Interviewer: How does a binder grip a mostly helical surface where greasy leucines lie among polar and charged side chains?

Designer: That is the problem at this site on Soj, the sporulation initiation inhibitor protein from Lactobacillaceae. Covering hydrophobic surface can pay, but burying a polar group without a partner has a cost. Every structure and every gain, loss or tie here is computed rather than measured.

Interviewer: The target sequence is: MVRVIALANQKGGVGKTTTALNIAAGLLKNGQKVLLIDLDPQSNATSGAGVDKKEINFDAYDVLISNRSVKSAILKRTDNFDILPSSPELAGAEIELTKKKNRQMILKRKIAQEKENYDFVIIDNPPALGLLSLNSLMAADSVLIPVQAEYFALEGLAQLKKTIDLVKEHGNLGLTIEGILMTMTTHTKISRQVVAEVEKHFPEETYSITIPRNVRLTEAPSFGQSIFDFAGFSSGARAYNKLVKEIISKDGTEESEPS

The starting binder, a nanobody numbered sequentially along its chain, is: QVQLQESGGGLVQAGGSLRLSCAASGSISSNYYMTWYRQAPGKQREWVATMFNPDNIMYASSVEGRFTLSRDNAKNTVYLQMNSLKPEDTAVYYCNLYEGLKSYWGQGTQVTVSS

In silico complex, binder last:
Amino acid sequence: MVRVIALANQKGGVGKTTTALNIAAGLLKNGQKVLLIDLDPQSNATSGAGVDKKEINFDAYDVLISNRSVKSAILKRTDNFDILPSSPELAGAEIELTKKKNRQMILKRKIAQEKENYDFVIIDNPPALGLLSLNSLMAADSVLIPVQAEYFALEGLAQLKKTIDLVKEHGNLGLTIEGILMTMTTHTKISRQVVAEVEKHFPEETYSITIPRNVRLTEAPSFGQSIFDFAGFSSGARAYNKLVKEIISKDGTEESEPS
Amino acid sequence: QVQLQESGGGLVQAGGSLRLSCAASGSISSNYYMTWYRQAPGKQREWVATMFNPDNIMYASSVEGRFTLSRDNAKNTVYLQMNSLKPEDTAVYYCNLYEGLKSYWGQGTQVTVSS
Repeated sequence: MVRVIALANQKGGVGKTTTALNIAAGLLKNGQKVLLIDLDPQSNATSGAGVDKKEINFDAYDVLISNRSVKSAILKRTDNFDILPSSPELAGAEIELTKKKNRQMILKRKIAQEKENYDFVIIDNPPALGLLSLNSLMAADSVLIPVQAEYFALEGLAQLKKTIDLVKEHGNLGLTIEGILMTMTTHTKISRQVVAEVEKHFPEETYSITIPRNVRLTEAPSFGQSIFDFAGFSSGARAYNKLVKEIISKDGTEESEPS
Repeated sequence: QVQLQESGGGLVQAGGSLRLSCAASGSISSNYYMTWYRQAPGKQREWVATMFNPDNIMYASSVEGRFTLSRDNAKNTVYLQMNSLKPEDTAVYYCNLYEGLKSYWGQGTQVTVSS
């Protein structure tokens, strides 16, 4: 069955969009059908997926605010990769959503039918907690949490964990943490200490895989390429390949235990 | 240390209104989550509403449209405006504040709605 994975954080610059794009690309390389939903008004996932603005007829704003169907707004990118693009108009959607009935449930309802056409739906949230992020969490099966390896990451992570717990308890009982992914790691003592501190507090949720600080990861979206195509032998490509394999392994390899 | 004090409870007739306050004392940032719970006699505690920020509030279906959360950051106080009250709303109401790694609870305030 389709898995809806939201990428969420409370701090910008943690590699969330890079992770969304490269998880999607890695899933595609493993034969999965993927819908990428860009909910960030900055549109970095849209741009990084190679979408030209002139291709966009309707976007996520139109789906959430103007009652357009997801089907009418998605763009085909390749045989197995589709995107619901973002636009700057989403910055205003936070206010407009406050006026809607069941304002946290809109994305969930809009994708309920269309998501069945995919193996994975990846949602790239804006970095701030708002109604766009809440819509994503209400629609998701799990949350993947990129955390930059710096010395104050734990406070933001704990706040996000509480948010996820409250959403789970009161609106989305099935919501789980897909994993905590340490990003932009370096060989410094501070980076290692932050990683260790997160692992200490969240041992079950924290991936052993980390994403190193790597300029190739930053450059690839400017060329509309995944890290696998842009720099396939880089440390970034190897790290995301391992991550994707773990995500796929969790998806179904344990659904029926062989006797 | 942060302490929470609920106030504004009391006896009210059905259809009436009350406004509950949850005031935080001590040093906190304005970056907190606030949740109201209620517990009727002989019943399990029930979630009422959560404010993640002033523009991002979840309500239980039993109170949506009748109850409204708001806050005054200058006073470190969250308000629960309760309108169109029903006897089913009778309960002790508890506030919970989450800020950083810490969770704080108030002692509760009684709301009684007579028919």

The binder's Y98, in CDR3, rests against the target's K162. Does the Y98R mutant hold on more tightly?

Designer: Seemingly not; its predicted grip loosens sharply, and no reliable pose emerges. Placing a positive charge beside a lysine is a plausible cause.

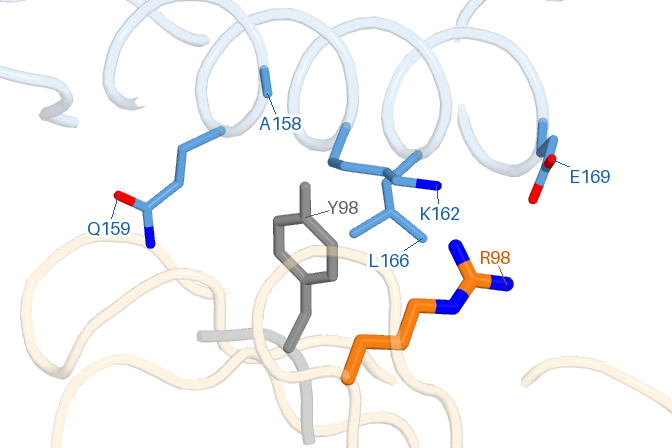
Y98R near the target's Q159, K162 and L166, with the old side chain gray, the new one orange and target residues blue. The close-ups each come from a single predicted structure, whose polar contacts are dashed; the text follows the consensus of the predictions, so the two can differ.

Interviewer: F52, in the binder's CDR2, touches the target's L129, T163 and L166. What is your best estimate for F52Y?

Designer: Much weaker binding, by this estimate, with the pose again uncertain. The added hydroxyl may lack room or a partner in these largely greasy surroundings.

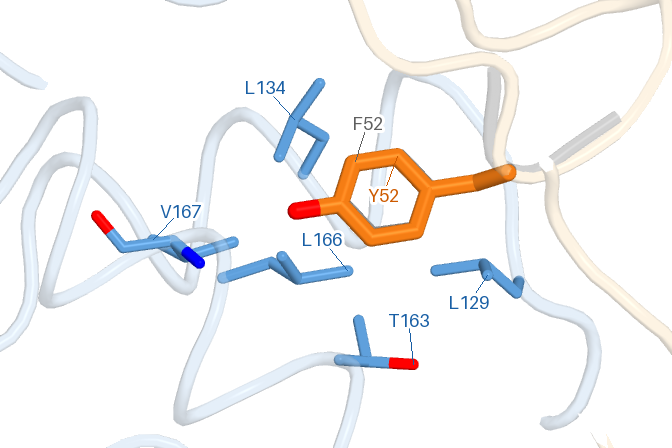
F52Y laid onto the earlier design's pose, among the target's L129, L134, T163, L166 and V167.

Interviewer: The binder's D55, also in CDR2, has no steady contact with the target. Explain what D55T does.

Designer: It greatly enhances predicted binding, giving a new best design so far. T55 only grazes the target's T98 and L131, while the binder's Y98 and the backbone of G100 pick up the target's Q159. These small changes hardly explain the gain, though shedding a charge near the interface may help.

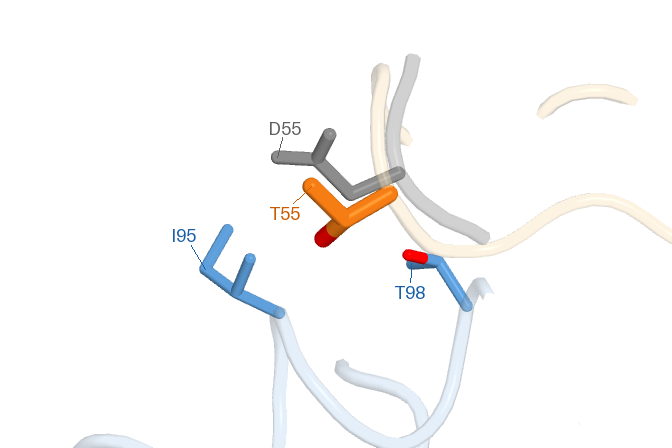
D55T beside the target's I95 and T98.

Interviewer: The binder's Y33, in CDR1, hydrogen-bonds to the target's Q10 and T163 and leans on Q159. With Y33I added, does it hold on as well?

Designer: Yes, and even better in the prediction, so Y33I joins D55T. I33 lies against the target's Q159 and K162, and the binder's F52 reaches V167. Both tyrosine hydrogen bonds go, as do the Q159 contacts just gained. A smaller hydrophobic side chain may let the surfaces settle together better.

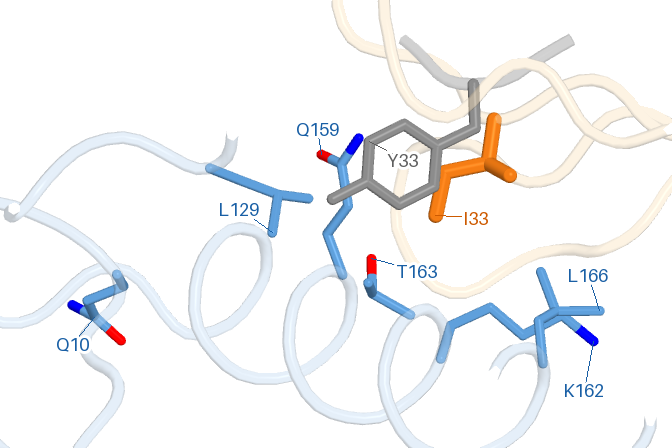
Y33I with the target's Q10, Q159, K162 and T163.

Interviewer: N56, in the binder's CDR2, hydrogen-bonds to the backbone of the target's G130 and touches G130 and L134. Does N56A tighten the hold?

Designer: Seemingly yes; predicted binding improves, and the edit stays. A56 still touches both residues, and the binder's F52 gains L134. That hydrogen bond disappears, along with one from the binder's I57 backbone to the target's R103. A methyl group probably suits this nonpolar spot better than an amide.

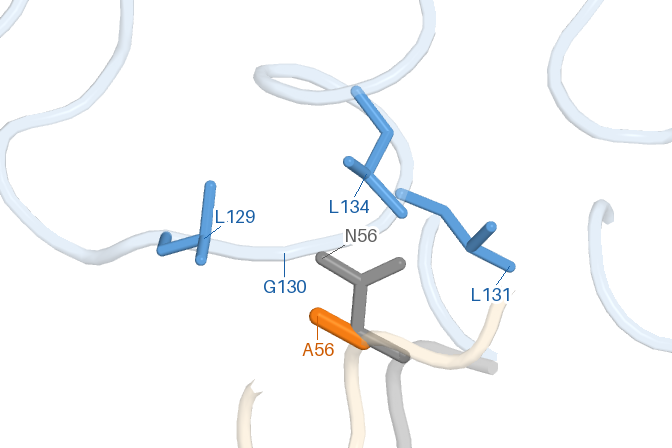
N56A beside the target's G130, L131 and L134.

Interviewer: The binder's N31, in CDR1, hydrogen-bonds to the target's Q159. Would you estimate that N31T strengthens, weakens or preserves binding?

Designer: Preserves it, by this estimate, so N31 stays. T31 bonds to Q159 through its backbone, which suggests the asparagine side chain is dispensable.

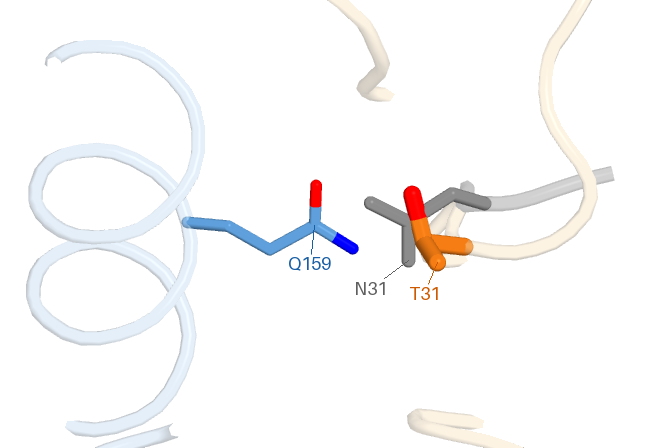
N31T next to the target's Q159.

Interviewer: T35, in the binder's CDR1, just brushes the target's L166. Explain the effect of T35S.

Designer: It leaves predicted binding about the same and is not kept. S35 makes no lasting contact, so the missing methyl probably contributes little.

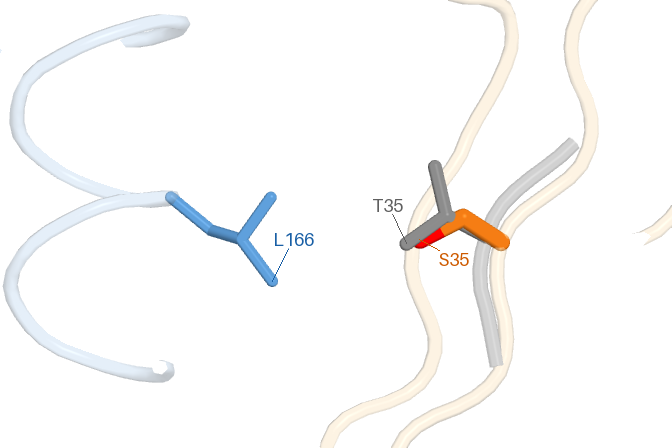
T35S near the target's L166.

Interviewer: The binder's M58, in CDR2, sits against the target's V167 and H170. Does the M58G mutant hold on as well as before?

Designer: No, it is predicted to hold far less well. G58 has no steady contact. Removing the side chain likely leaves a gap, and glycine may also loosen the binder's backbone.

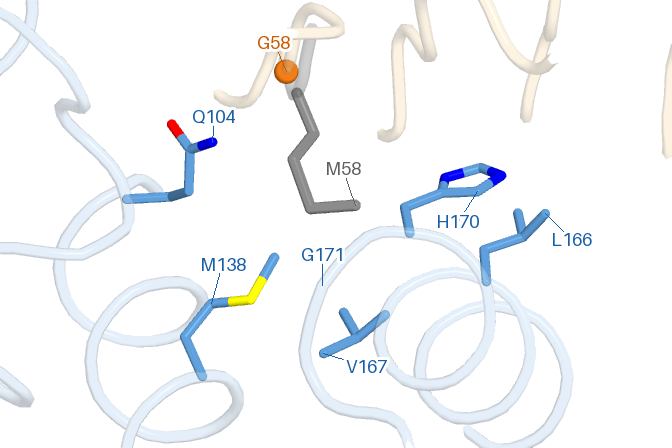
M58G with the target's M138, V167 and H170.

Interviewer: Back to the binder's Y98, lying against the target's K162. Does Y98L give a tighter grip?

Designer: Seemingly not; the modelled grip loosens. L98 only skims K162 and L166. The binder's I33 gains L166 and its G100 backbone bonds to Q159, but F52 loses L129. Since arginine also fares poorly, I infer that a flat aromatic ring suits the lysine's long side chain.

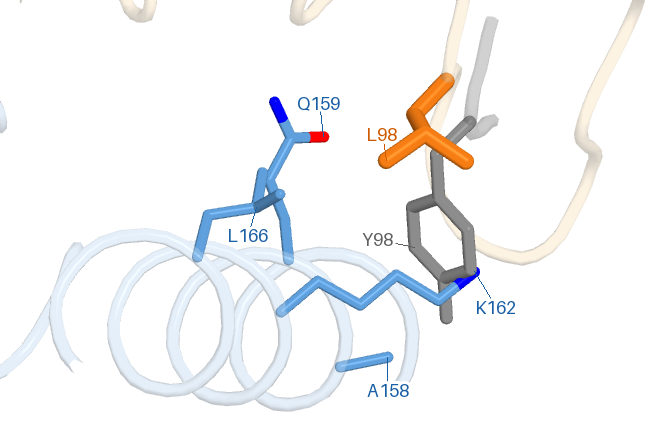
Y98L near the target's K162 and L166.

Interviewer: I57, in the binder's CDR2, makes glancing contact with the target's L134. What is your estimate for I57K?

Designer: Binding is preserved, by this estimate, and I57 stays. K57 touches L134 just as lightly, so its charge can probably remain in water.

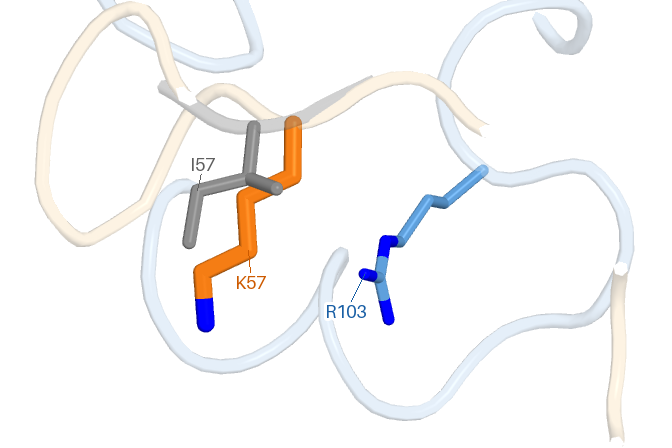
I57K near the target's R103.

Interviewer: The binder's G100, in CDR3, scarcely meets the target's E155. Explain what G100H does.

Designer: Predicted binding is essentially unchanged, so glycine remains. H100 rests on E155 and hydrogen-bonds to it, but an exposed bond may merely replace one with water.

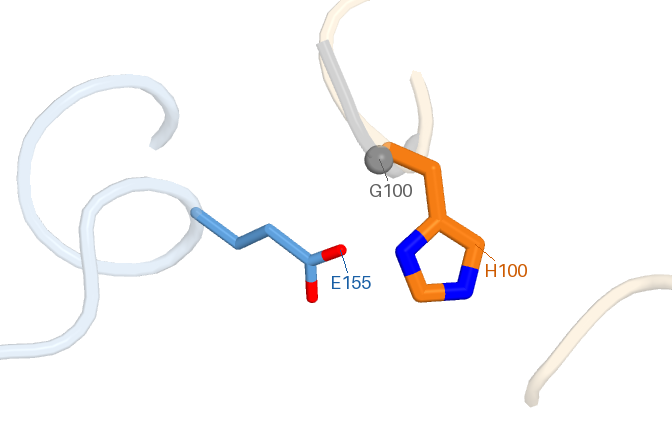
G100H beside the target's E155.

Interviewer: The binder's F52 now touches the target's L129, L134, T163, L166 and V167. Does F52L hold on as well?

Designer: Yes, about as well in the prediction, though it is not adopted. Of those contacts, L52 keeps only T163. The binder's T55 bonds to the target's E94 and meets T98, while M58 trades H170 for M138. These shifts may compensate. Given the tyrosine result, staying nonpolar seems to matter more than having a ring.

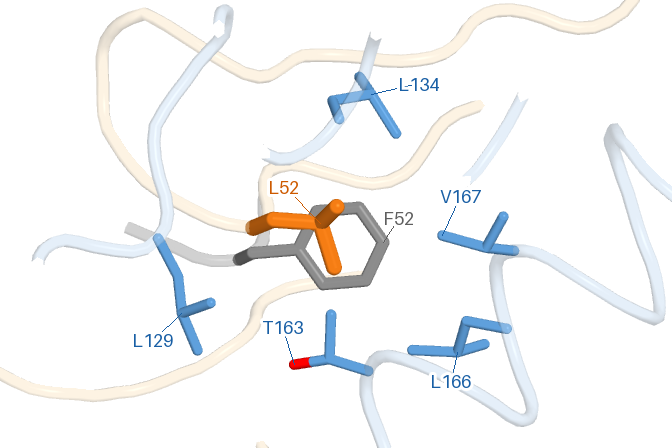
F52L among the target's L129, L134, T163, L166 and V167.

Interviewer: The binder's I33 lies on the target's Q159 and K162. Does I33L hold more tightly?

Designer: Seemingly not; the predicted grip stays similar, and I33 is retained. L33 covers the same pair, with the binder's T55 gaining the target's T98 and the G100 backbone bonding to Q159. Either branching pattern appears to fit.

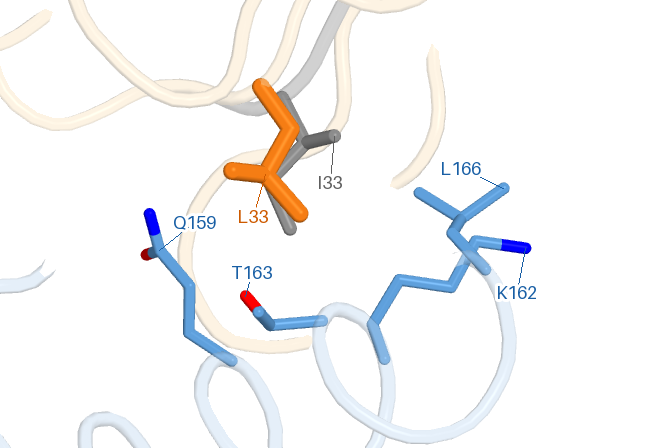
I33L against the target's Q159 and K162.

Interviewer: And your estimate for I33S, at that same contact with Q159 and K162?

Designer: It weakens binding, by this estimate. S33 only brushes Q159 and T163, and the binder's F52 loses L134. The binder's T55 gains the target's E94 and T98, and its Y98 backbone bonds to Q159, without making up the loss. Serine is probably too small and polar, where isoleucine and leucine cover the carbon portions of the target's side chains.

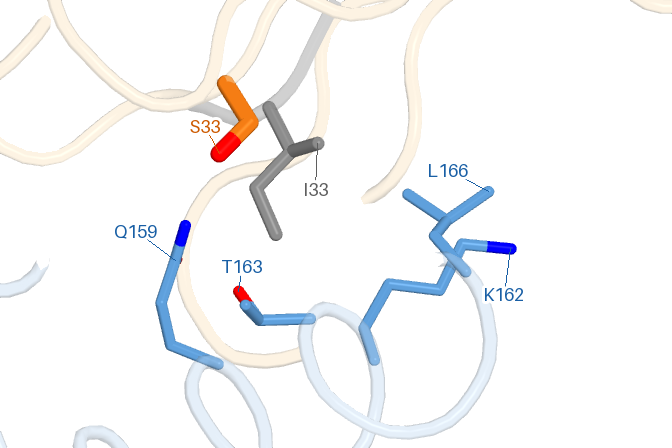
I33S near the target's Q159, K162 and T163.

Interviewer: Return to the binder's G100 and its faint contact with the target's E155. Explain the effect of G100A.

Designer: It leaves computed binding much as it is, and is set aside. A100 is just as loosely engaged with E155, so there seems to be spare room.

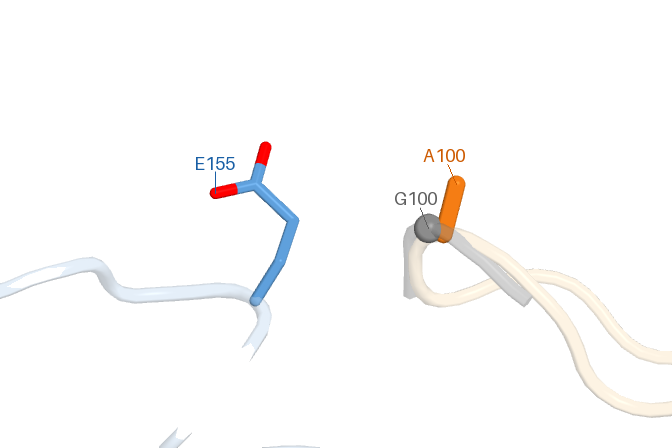
G100A beside the target's E155.

Interviewer: With G100R in place of that glycine near E155, does the binder still hold on as well?

Designer: Yes, just as well in the prediction, so glycine stays. R100 lies against E155, yet the opposite charges bring no evident gain, perhaps because water screens them.

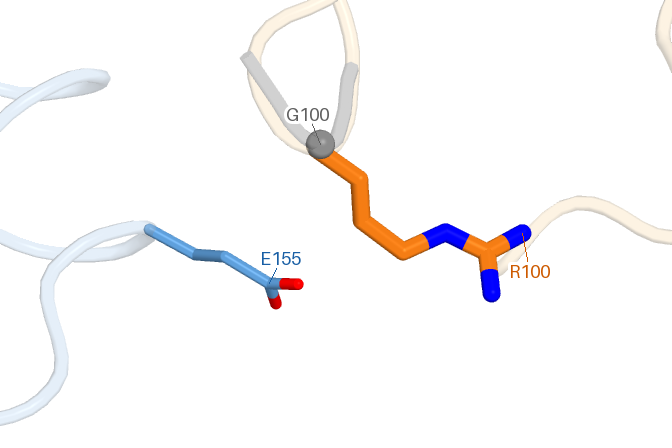
G100R next to the target's E155.

Interviewer: Consider again the binder's N31, hydrogen-bonded to the target's Q159. Does N31L tighten the grip?

Designer: Seemingly not; the predicted grip is similar, and N31 remains. L31 merely grazes Q159, and the binder's F52 loses L129. As with threonine, giving up the amide appears to cost little.

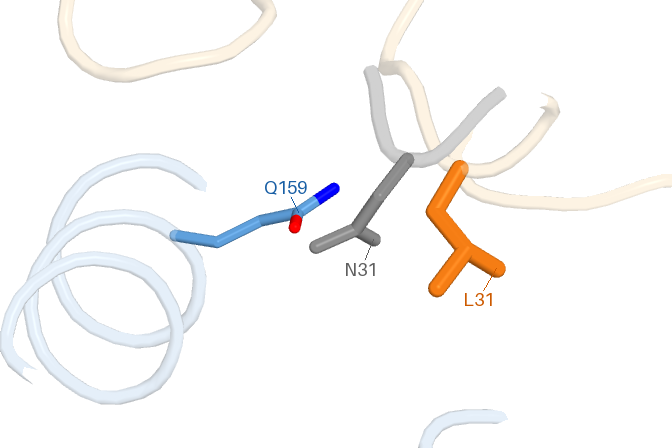
N31L near the target's Q159.

Interviewer: Which design comes out best overall?

Designer: The one carrying Y33I/D55T/N56A. It is predicted to bind far better than the start, with a confidently modelled interface. Its sequence is: QVQLQESGGGLVQAGGSLRLSCAASGSISSNYIMTWYRQAPGKQREWVATMFNPTAIMYASSVEGRFTLSRDNAKNTVYLQMNSLKPEDTAVYYCNLYEGLKSYWGQGTQVTVSS

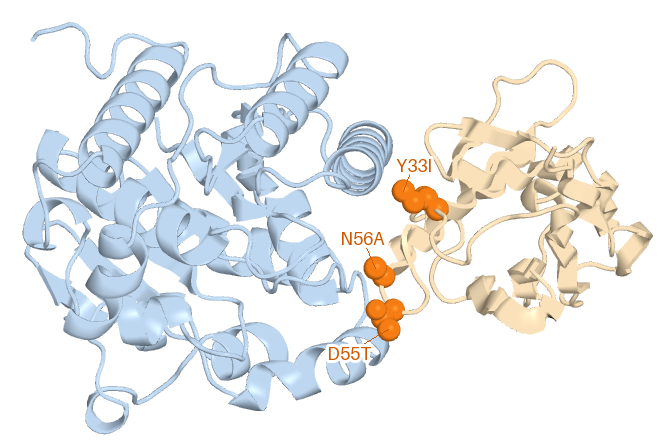
The whole final complex, with the target pale blue, the binder pale orange and the side chains that differ from the start as orange spheres.

Interviewer: What does this target want from a binder?

Designer: The predictions favor nonpolar cover for the target's patch around L129, L134, L166 and V167. On the binder, that means phenylalanine or leucine at 52, a substantial side chain such as methionine at 58, and alanine over asparagine at 56. They favor isoleucine or leucine at 33 and tyrosine at 98, both against the target's K162, and threonine over aspartate at 55.

In the model, the binder's W47 also meets the target's H170, N53 bonds to the backbone of L129, and L101 touches L154 and A158, though no mutant tests these three. Binder positions 31, 35, 57 and 100 tolerate the edits tried without a predicted gain.

The predictions argue against tyrosine at 52, glycine at 58, serine at 33, and arginine or leucine at 98. Overall, they favor a close nonpolar fit over additional hydrogen bonds.